# A nanobody against sigma-70 region 4 type 2

Target, sigma-70 region 4 type 2 from Sporomusaceae: MITVRETKFDEYQYEEIANAIKQYQQVRSSLEYITTRLDRIGKTGARTAKEDLLCILVDIDQGIKCLTPRQKKVIVLLTQGYQYEEISAILGISSATAASHACQAFTRLTDYLNQRSKSIH

Starting nanobody: QVQLVESGGGSVQAGGSLRLSCVASGDISSIDTMGWFRQAPGKEREGVAALNSDGGPTYYADSVKGRFTVSLDNAKNTVYLQMNSLKPEDTALYYCAAFVIRDYSDGGLPVRSYWGQGTQVTVSA

The predicted pose of the binder on its target:
Amino acid sequence: MITVRETKFDEYQYEEIANAIKQYQQVRSSLEYITTRLDRIGKTGARTAKEDLLCILVDIDQGIKCLTPRQKKVIVLLTQGYQYEEISAILGISSATAASHACQAFTRLTDYLNQRSKSIH
Amino acid sequence: QVQLVESGGGSVQAGGSLRLSCVASGDISSIDTMGWFRQAPGKEREGVAALNSDGGPTYYADSVKGRFTVSLDNAKNTVYLQMNSLKPEDTALYYCAAFVIRDYSDGGLPVRSYWGQGTQVTVSA
Repeated sequence: MITVRETKFDEYQYEEIANAIKQYQQVRSSLEYITTRLDRIGKTGARTAKEDLLCILVDIDQGIKCLTPRQKKVIVLLTQGYQYEEISAILGISSATAASHACQAFTRLTDYLNQRSKSIH
Repeated sequence: QVQLVESGGGSVQAGGSLRLSCVASGDISSIDTMGWFRQAPGKEREGVAALNSDGGPTYYADSVKGRFTVSLDNAKNTVYLQMNSLKPEDTALYYCAAFVIRDYSDGGLPVRSYWGQGTQVTVSA
């Protein structure tokens, strides 16, 4: 018998995933800064923040692998810091099409991450 | 591996013309998109014009439509940007870029980019 009533806390929200993708490089850079500072000053509380950020990045990286080819192309370019107008130029698609793929990808990533959170309990 | 070298930048008065060139070398047969990007001081980089080899349309930013033309000379492996009716707002560092777009199911990167060093374009009033 399997029950999941104990894993009812913070689910990822679509907006959190969308923002993390759009700021992927900034989030990754912050982890490098946090690690460097912790090594210098003998950190304690920042380990918890670092672990949370690492889990989010690892989960996002895994979820990207499960996207459709069209969704993956748009998401990877977003994680590399490209704006939608640039993505339109790179992929030869309209901005509306790029935004549609992105929205579909954010939904799929959010669902993926929330399924993994339940499984890890 | 792809290498890109830009040339043709310089200073010109408003209303003038310049032609930028970008010579591609290396594994150029795998390139799916070549194009021009620009970045003015204090502004984000933006796409200017691009050619997509998969049959997609030529891309132009709204701010340059009707004034700029991107073209390819396959014999010279060279992409051009013809810039006419230049405005001071066109002042920027112009980069050539090439993109290899792949539909990998094996978890590899779906897009790889290659960039030139950039060529400065300055348009005086």

The site is largely helical. Target residues V76, L77, Y82, A89 and I90 offer nonpolar surface, alongside basic K72 and K73 and acidic E85 and E86. Numbering runs sequentially along each chain, with no antibody scheme. Nothing here is measured: all structures and effects on binding are computed.

The nanobody starts with framework F37 against target E86 and I90, W115 against Y82, and R45 in a salt bridge with E86. From the binder's loops, T33 meets target I90, A50 meets A89, and F99 lies against Y82 and I90. Each variant is compared with the parent sequence, the best design so far.

## CDR2 and the middle of CDR3

Together, Y59W in CDR2 and D103L in CDR3 are predicted to weaken binding greatly. In the parent, binder Y59 hydrogen-bonds to target E85 and rests on A89, while binder D103 touches target P69. The variant cannot be placed reliably. Losing the tyrosine hydroxyl may matter, but neither mutation can be blamed separately.

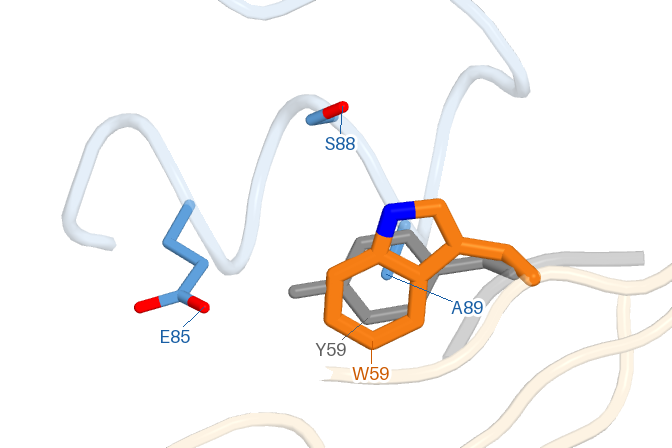
Y59W overlaid on the parent's pose near target E85, S88 and A89, with the old side chain gray, the new orange and target residues blue. Throughout, dashed lines are the polar contacts of just the one model drawn; some don't hold up in repeat predictions, and the text doesn't count them.

The CDR3 mutation R102H is predicted to be neutral. The arginine only grazes target K73 and the histidine makes no lasting contact, so this positive charge seems to contribute little. The parent keeps R102.

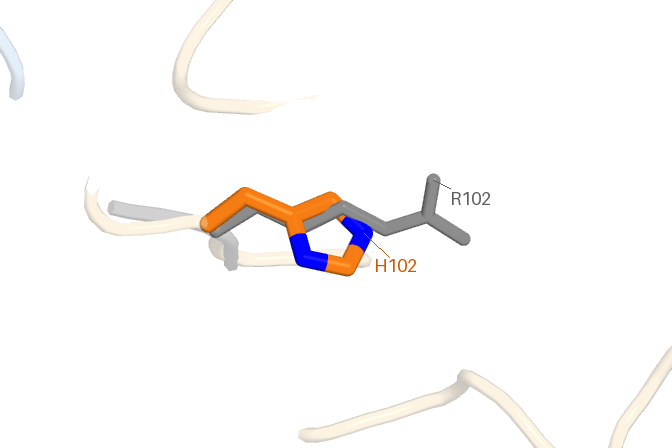
R102H, with no target residue close enough to draw.

G56I, in CDR2, is predicted to be beneficial and enters the parent sequence. Neither glycine nor isoleucine holds a contact with the target, so the contacts do not explain the gain.

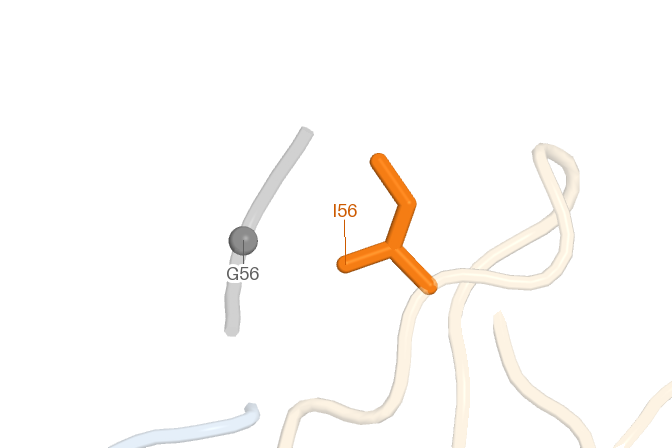
G56I, with the old binder overlaid on the new pose and no target residue within drawing range.

## CDR3 along the target surface from K73 to Y82

V111W leaves predicted binding about the same and is not kept. Binder V111 sits against target L77, whereas tryptophan also reaches K73, V76 and Q80. There is evidently room for a large ring, but covering more surface brings no clear benefit.

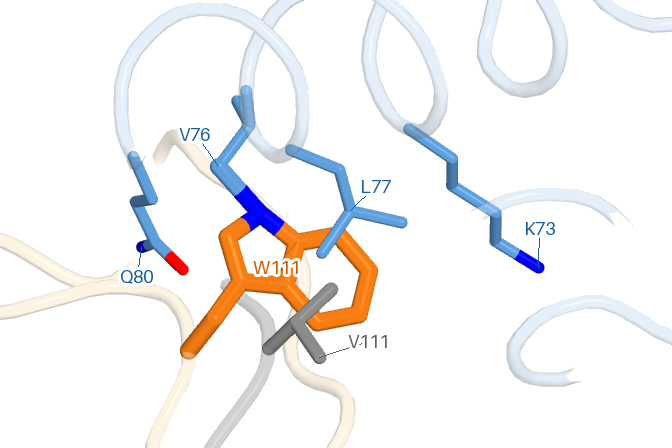
V111W beside target K73, V76, L77 and Q80.

I101R is predicted to be strongly deleterious. Binder I101 lies against target K73, and with arginine there the complex has no dependable arrangement. A plausible reason is that a nonpolar side chain can lean on lysine's hydrocarbon stem, while arginine brings a like charge close to its tip.

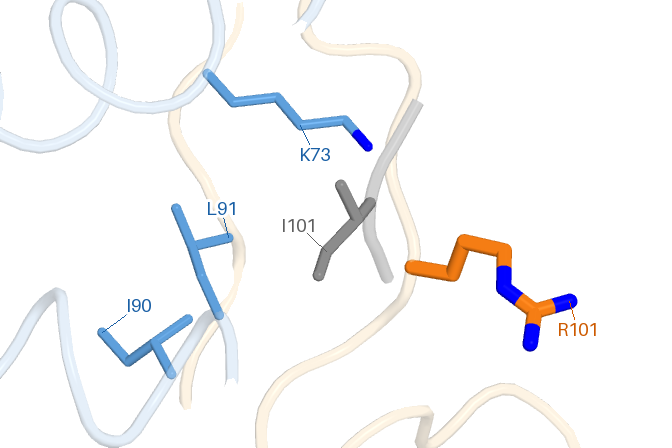
I101R with target K73, I90 and L91.

A large loss of binding is predicted for L109Y with S113F. In the parent, binder L109 brushes target Q80 and binder S113 hydrogen-bonds to target Y82; the variant's placement is uncertain. The aromatic rings may crowd the interface, and phenylalanine cannot keep serine's hydrogen bond, but the two effects cannot be separated.

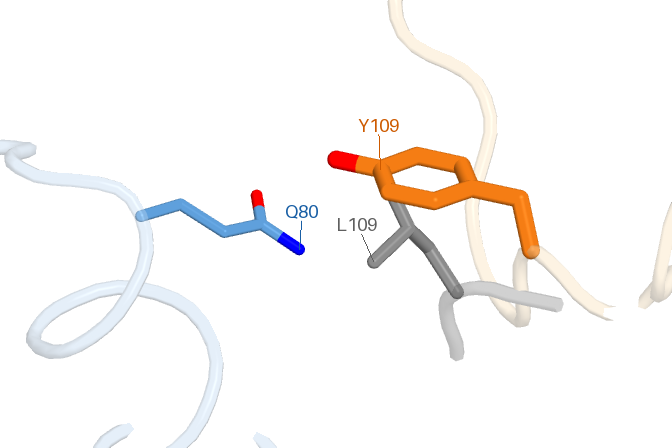
L109Y overlaid on the parent's pose, near target Q80.

V111I is predicted to strengthen binding and is carried forward. Isoleucine keeps valine's contact with target L77, extends to K73 and V76, and makes a backbone hydrogen bond to Q80. Elsewhere, binder G47 gains a backbone-to-backbone hydrogen bond with target E85, and binder Y104 settles against target K72 and V76. The extra carbon may fill the nonpolar patch in a way that seats the whole nanobody better.

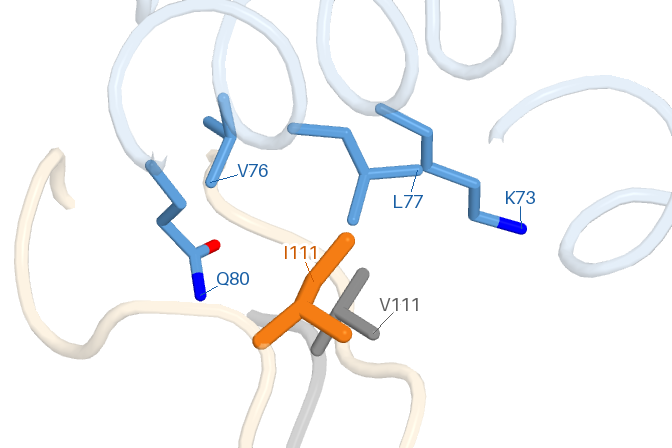
V111I among target K73, V76, L77 and Q80.

## The loops across the site, from K65 to G92

The variant carrying T58S and D106E is predicted to be neutral and is set aside. At CDR2 position 58, either residue only skims target G92. In CDR3, glutamate loses aspartate's faint contact with target K65. Binder Y104 also leaves target K72 and V76, which suggests that its packing is dispensable.

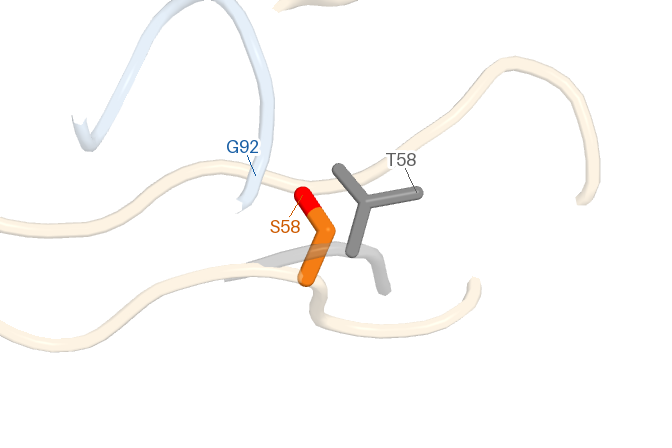
T58S near target G92.

Combining D103A and I111L in CDR3 is predicted to weaken binding sharply. Binder position 103 has no stable contact before or after. Leucine at 111 retains target L77 and reaches Y82, but gives up K73, V76 and the backbone hydrogen bond to Q80; binder P110 also leaves Q80. This points toward leucine's different branching, although an effect of D103A on the loop remains possible.

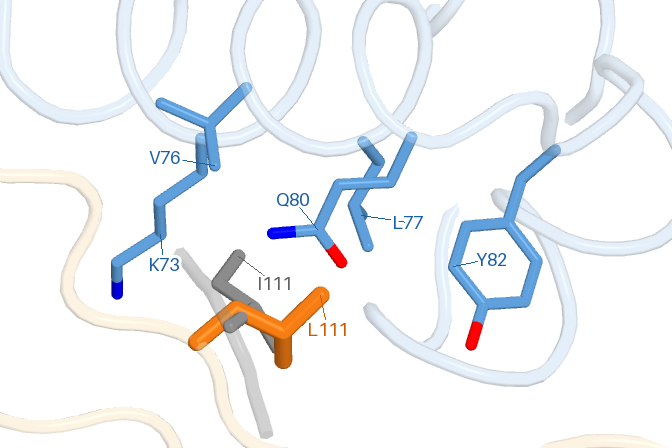
I111L with target K73, V76, L77, Q80 and Y82.

T33V in CDR1 and P110T in CDR3 are jointly predicted to be beneficial, and both join the parent sequence. Valine lies on target I90 as threonine does, with a methyl replacing the hydroxyl, which may suit that nonpolar neighbor. Threonine at 110 loses proline's contact with target Q80 and finds no steady partner.

Around it, binder D106 forms a salt bridge with target K65, binder G107 makes a backbone hydrogen bond to target K72, and binder L109 meets K72 as Y104 withdraws. Removing proline may let the loop rearrange, but neither mutation is tested alone.

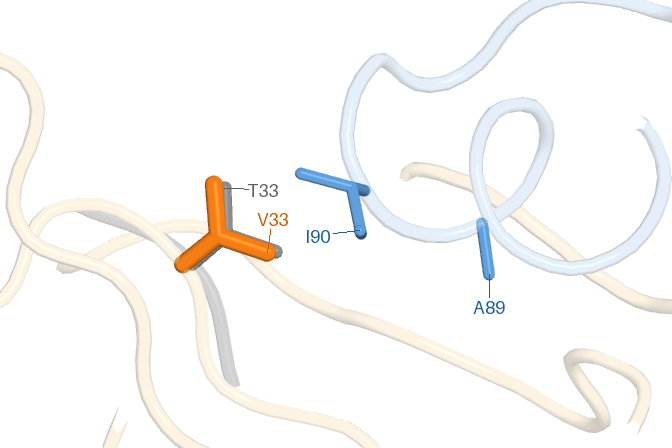
T33V beside target A89 and I90.

## CDR3 at the lysines and the V76–L77 patch

D106Q with I111L is predicted to be deleterious. Uncharged glutamine reduces the salt bridge with target K65 to a glancing touch, while leucine keeps target L77 but loses V76 and the backbone hydrogen bond to Q80. Binder V33 and A50 come away from target I90 and A89. A new salt bridge from binder D103 to target K72 apparently does not compensate, and either mutation could be responsible.

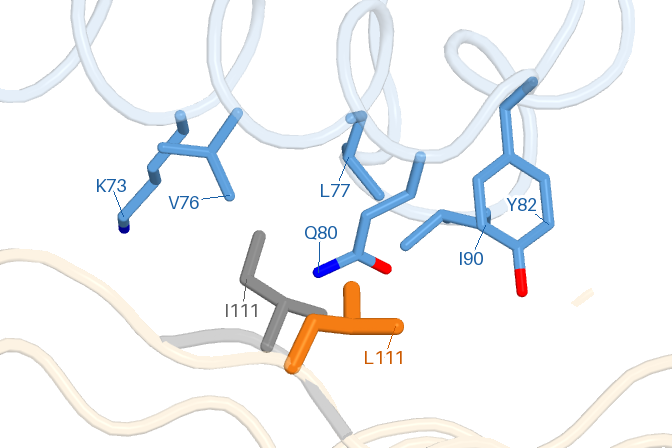
I111L with target K73, V76, L77, Q80, Y82 and I90.

Weaker binding is predicted for L109F. Phenylalanine touches target K72, K73 and V76 just as leucine does, yet binder I111 loses V76 and binder A50 loses target A89. The bulkier ring may hold its place at the expense of packing elsewhere.

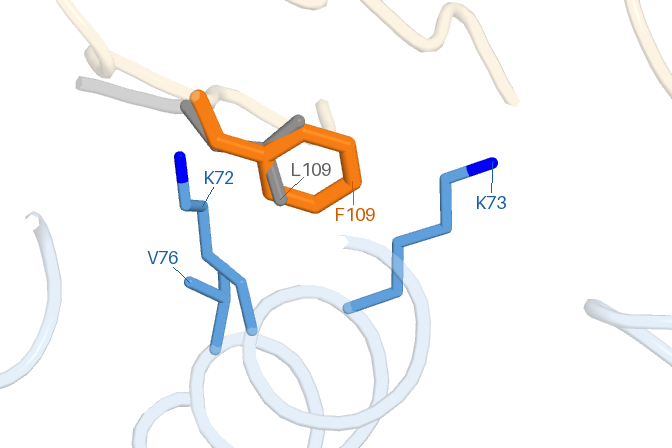
L109F against target K72, K73 and V76.

I111Q is predicted to weaken binding. Glutamine touches target L77 and Q80 but lacks isoleucine's V76 contact and backbone hydrogen bond, and binder A50 leaves target A89. Binder I101 and D103 do gain contacts with target K73 and K72, respectively. Even so, a polar amide seems a poorer match for this hydrophobic patch.

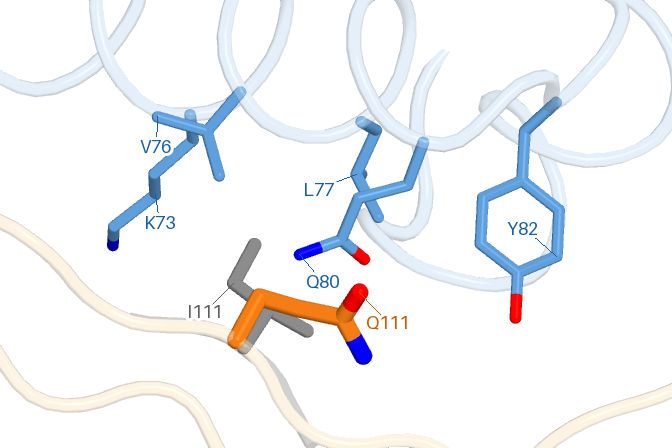
I111Q among target K73, V76, L77, Q80 and Y82.

For L109V with S113G, the prediction is neutral, so the parent stands. Valine keeps target K72 but not K73 or V76, and glycine gives up the hydrogen bond to target Y82. Binder V33 also leaves target I90. Target K73 gains a salt bridge with binder D103 and packing from I111, which may offset these losses.

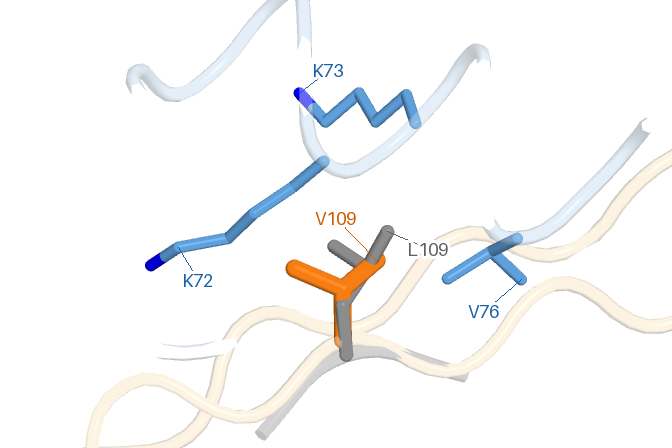
L109V with target K72, K73 and V76.

I101L is predicted to be neutral and is not adopted. Leucine rests on target K73, which isoleucine only grazes in this parent, and binder D106 adds packing against target K65. Binder V33 and A50, however, lose their contacts. The contrast with arginine suggests that position 101 tolerates a change of shape if it stays nonpolar.

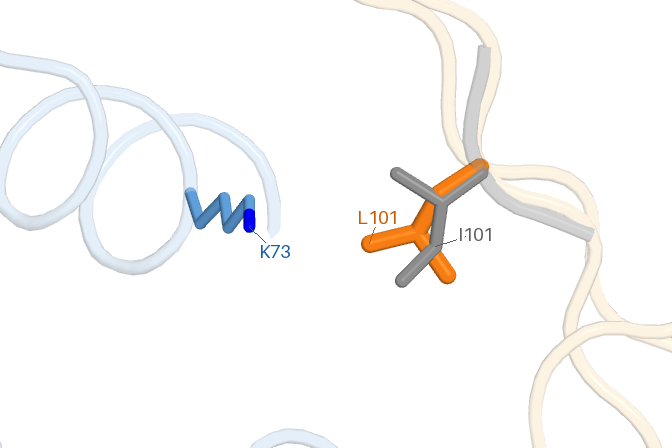
I101L beside target K73.

On its own, L109V makes little difference to predicted binding, and the parent keeps leucine. The shorter side chain again holds target K72 while releasing K73 and V76. Binder I101 and I111 both pick up K73, so neighbors may cover for a smaller residue here.

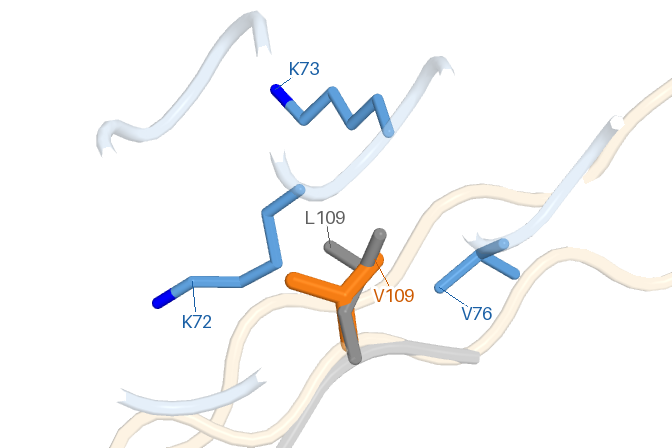
L109V near target K72, K73 and V76.

## CDR2 and the CDR3 contact with Y82

P57V together with S113A is predicted to be neutral and is not retained. Neither residue at binder position 57 engages the target. Alanine at 113 loses the hydrogen bond to target Y82, binder F99 also leaves Y82, and V33 and A50 lose their packing, while binder I111 gains target K73. The contacts do not readily explain why these losses cost so little.

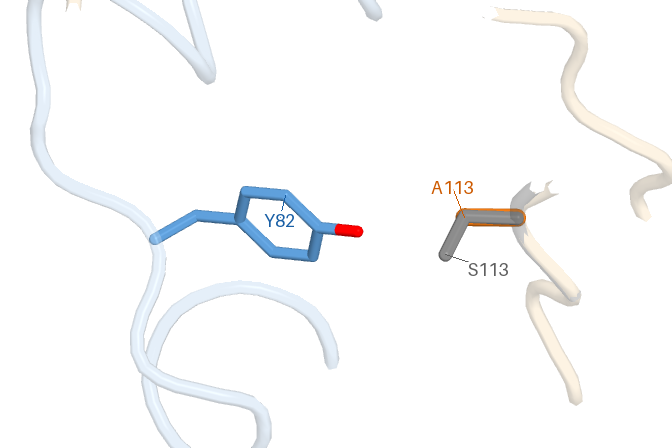
S113A beside target Y82.

## The whole interface

The best design carries T33V, G56I, P110T and V111I. It is predicted to bind far better than the starting nanobody, with a confidently modelled interface.

Final nanobody: QVQLVESGGGSVQAGGSLRLSCVASGDISSIDVMGWFRQAPGKEREGVAALNSDGIPTYYADSVKGRFTVSLDNAKNTVYLQMNSLKPEDTALYYCAAFVIRDYSDGGLTIRSYWGQGTQVTVSA

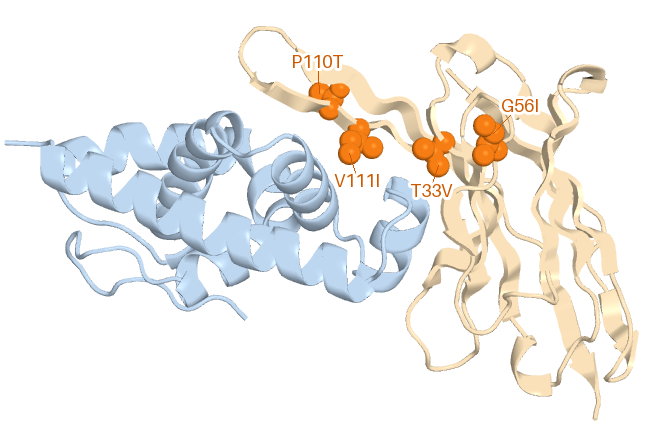
The final complex, with the target pale blue, the binder pale orange and side chains that differ from the start as orange spheres.

The predictions favor a binder that covers target Y82, A89 and I90 with nonpolar and aromatic side chains, here V33, F37, A50, Y59, F99 and W115. Polar contacts complete the interface: binder R45 and D106 form salt bridges with target E86 and K65, and the backbones of binder G47, G107 and I111 bond to target E85, K72 and Q80. Valine at 33 and threonine at 110 are favored as a pair, and isoleucine at 56 for no visible reason.

The clearest preference is for isoleucine at binder position 111, against target V76 and L77. Positions 109 and 101 suit aliphatic residues beside the target's lysines, and 113 accepts small ones even without a hydrogen bond. The predictions argue against arginine at 101, phenylalanine at 109 and glutamine at 111. Leucine at 111 is also suspect, though only seen with other mutations, as are the pairs Y59W with D103L and L109Y with S113F.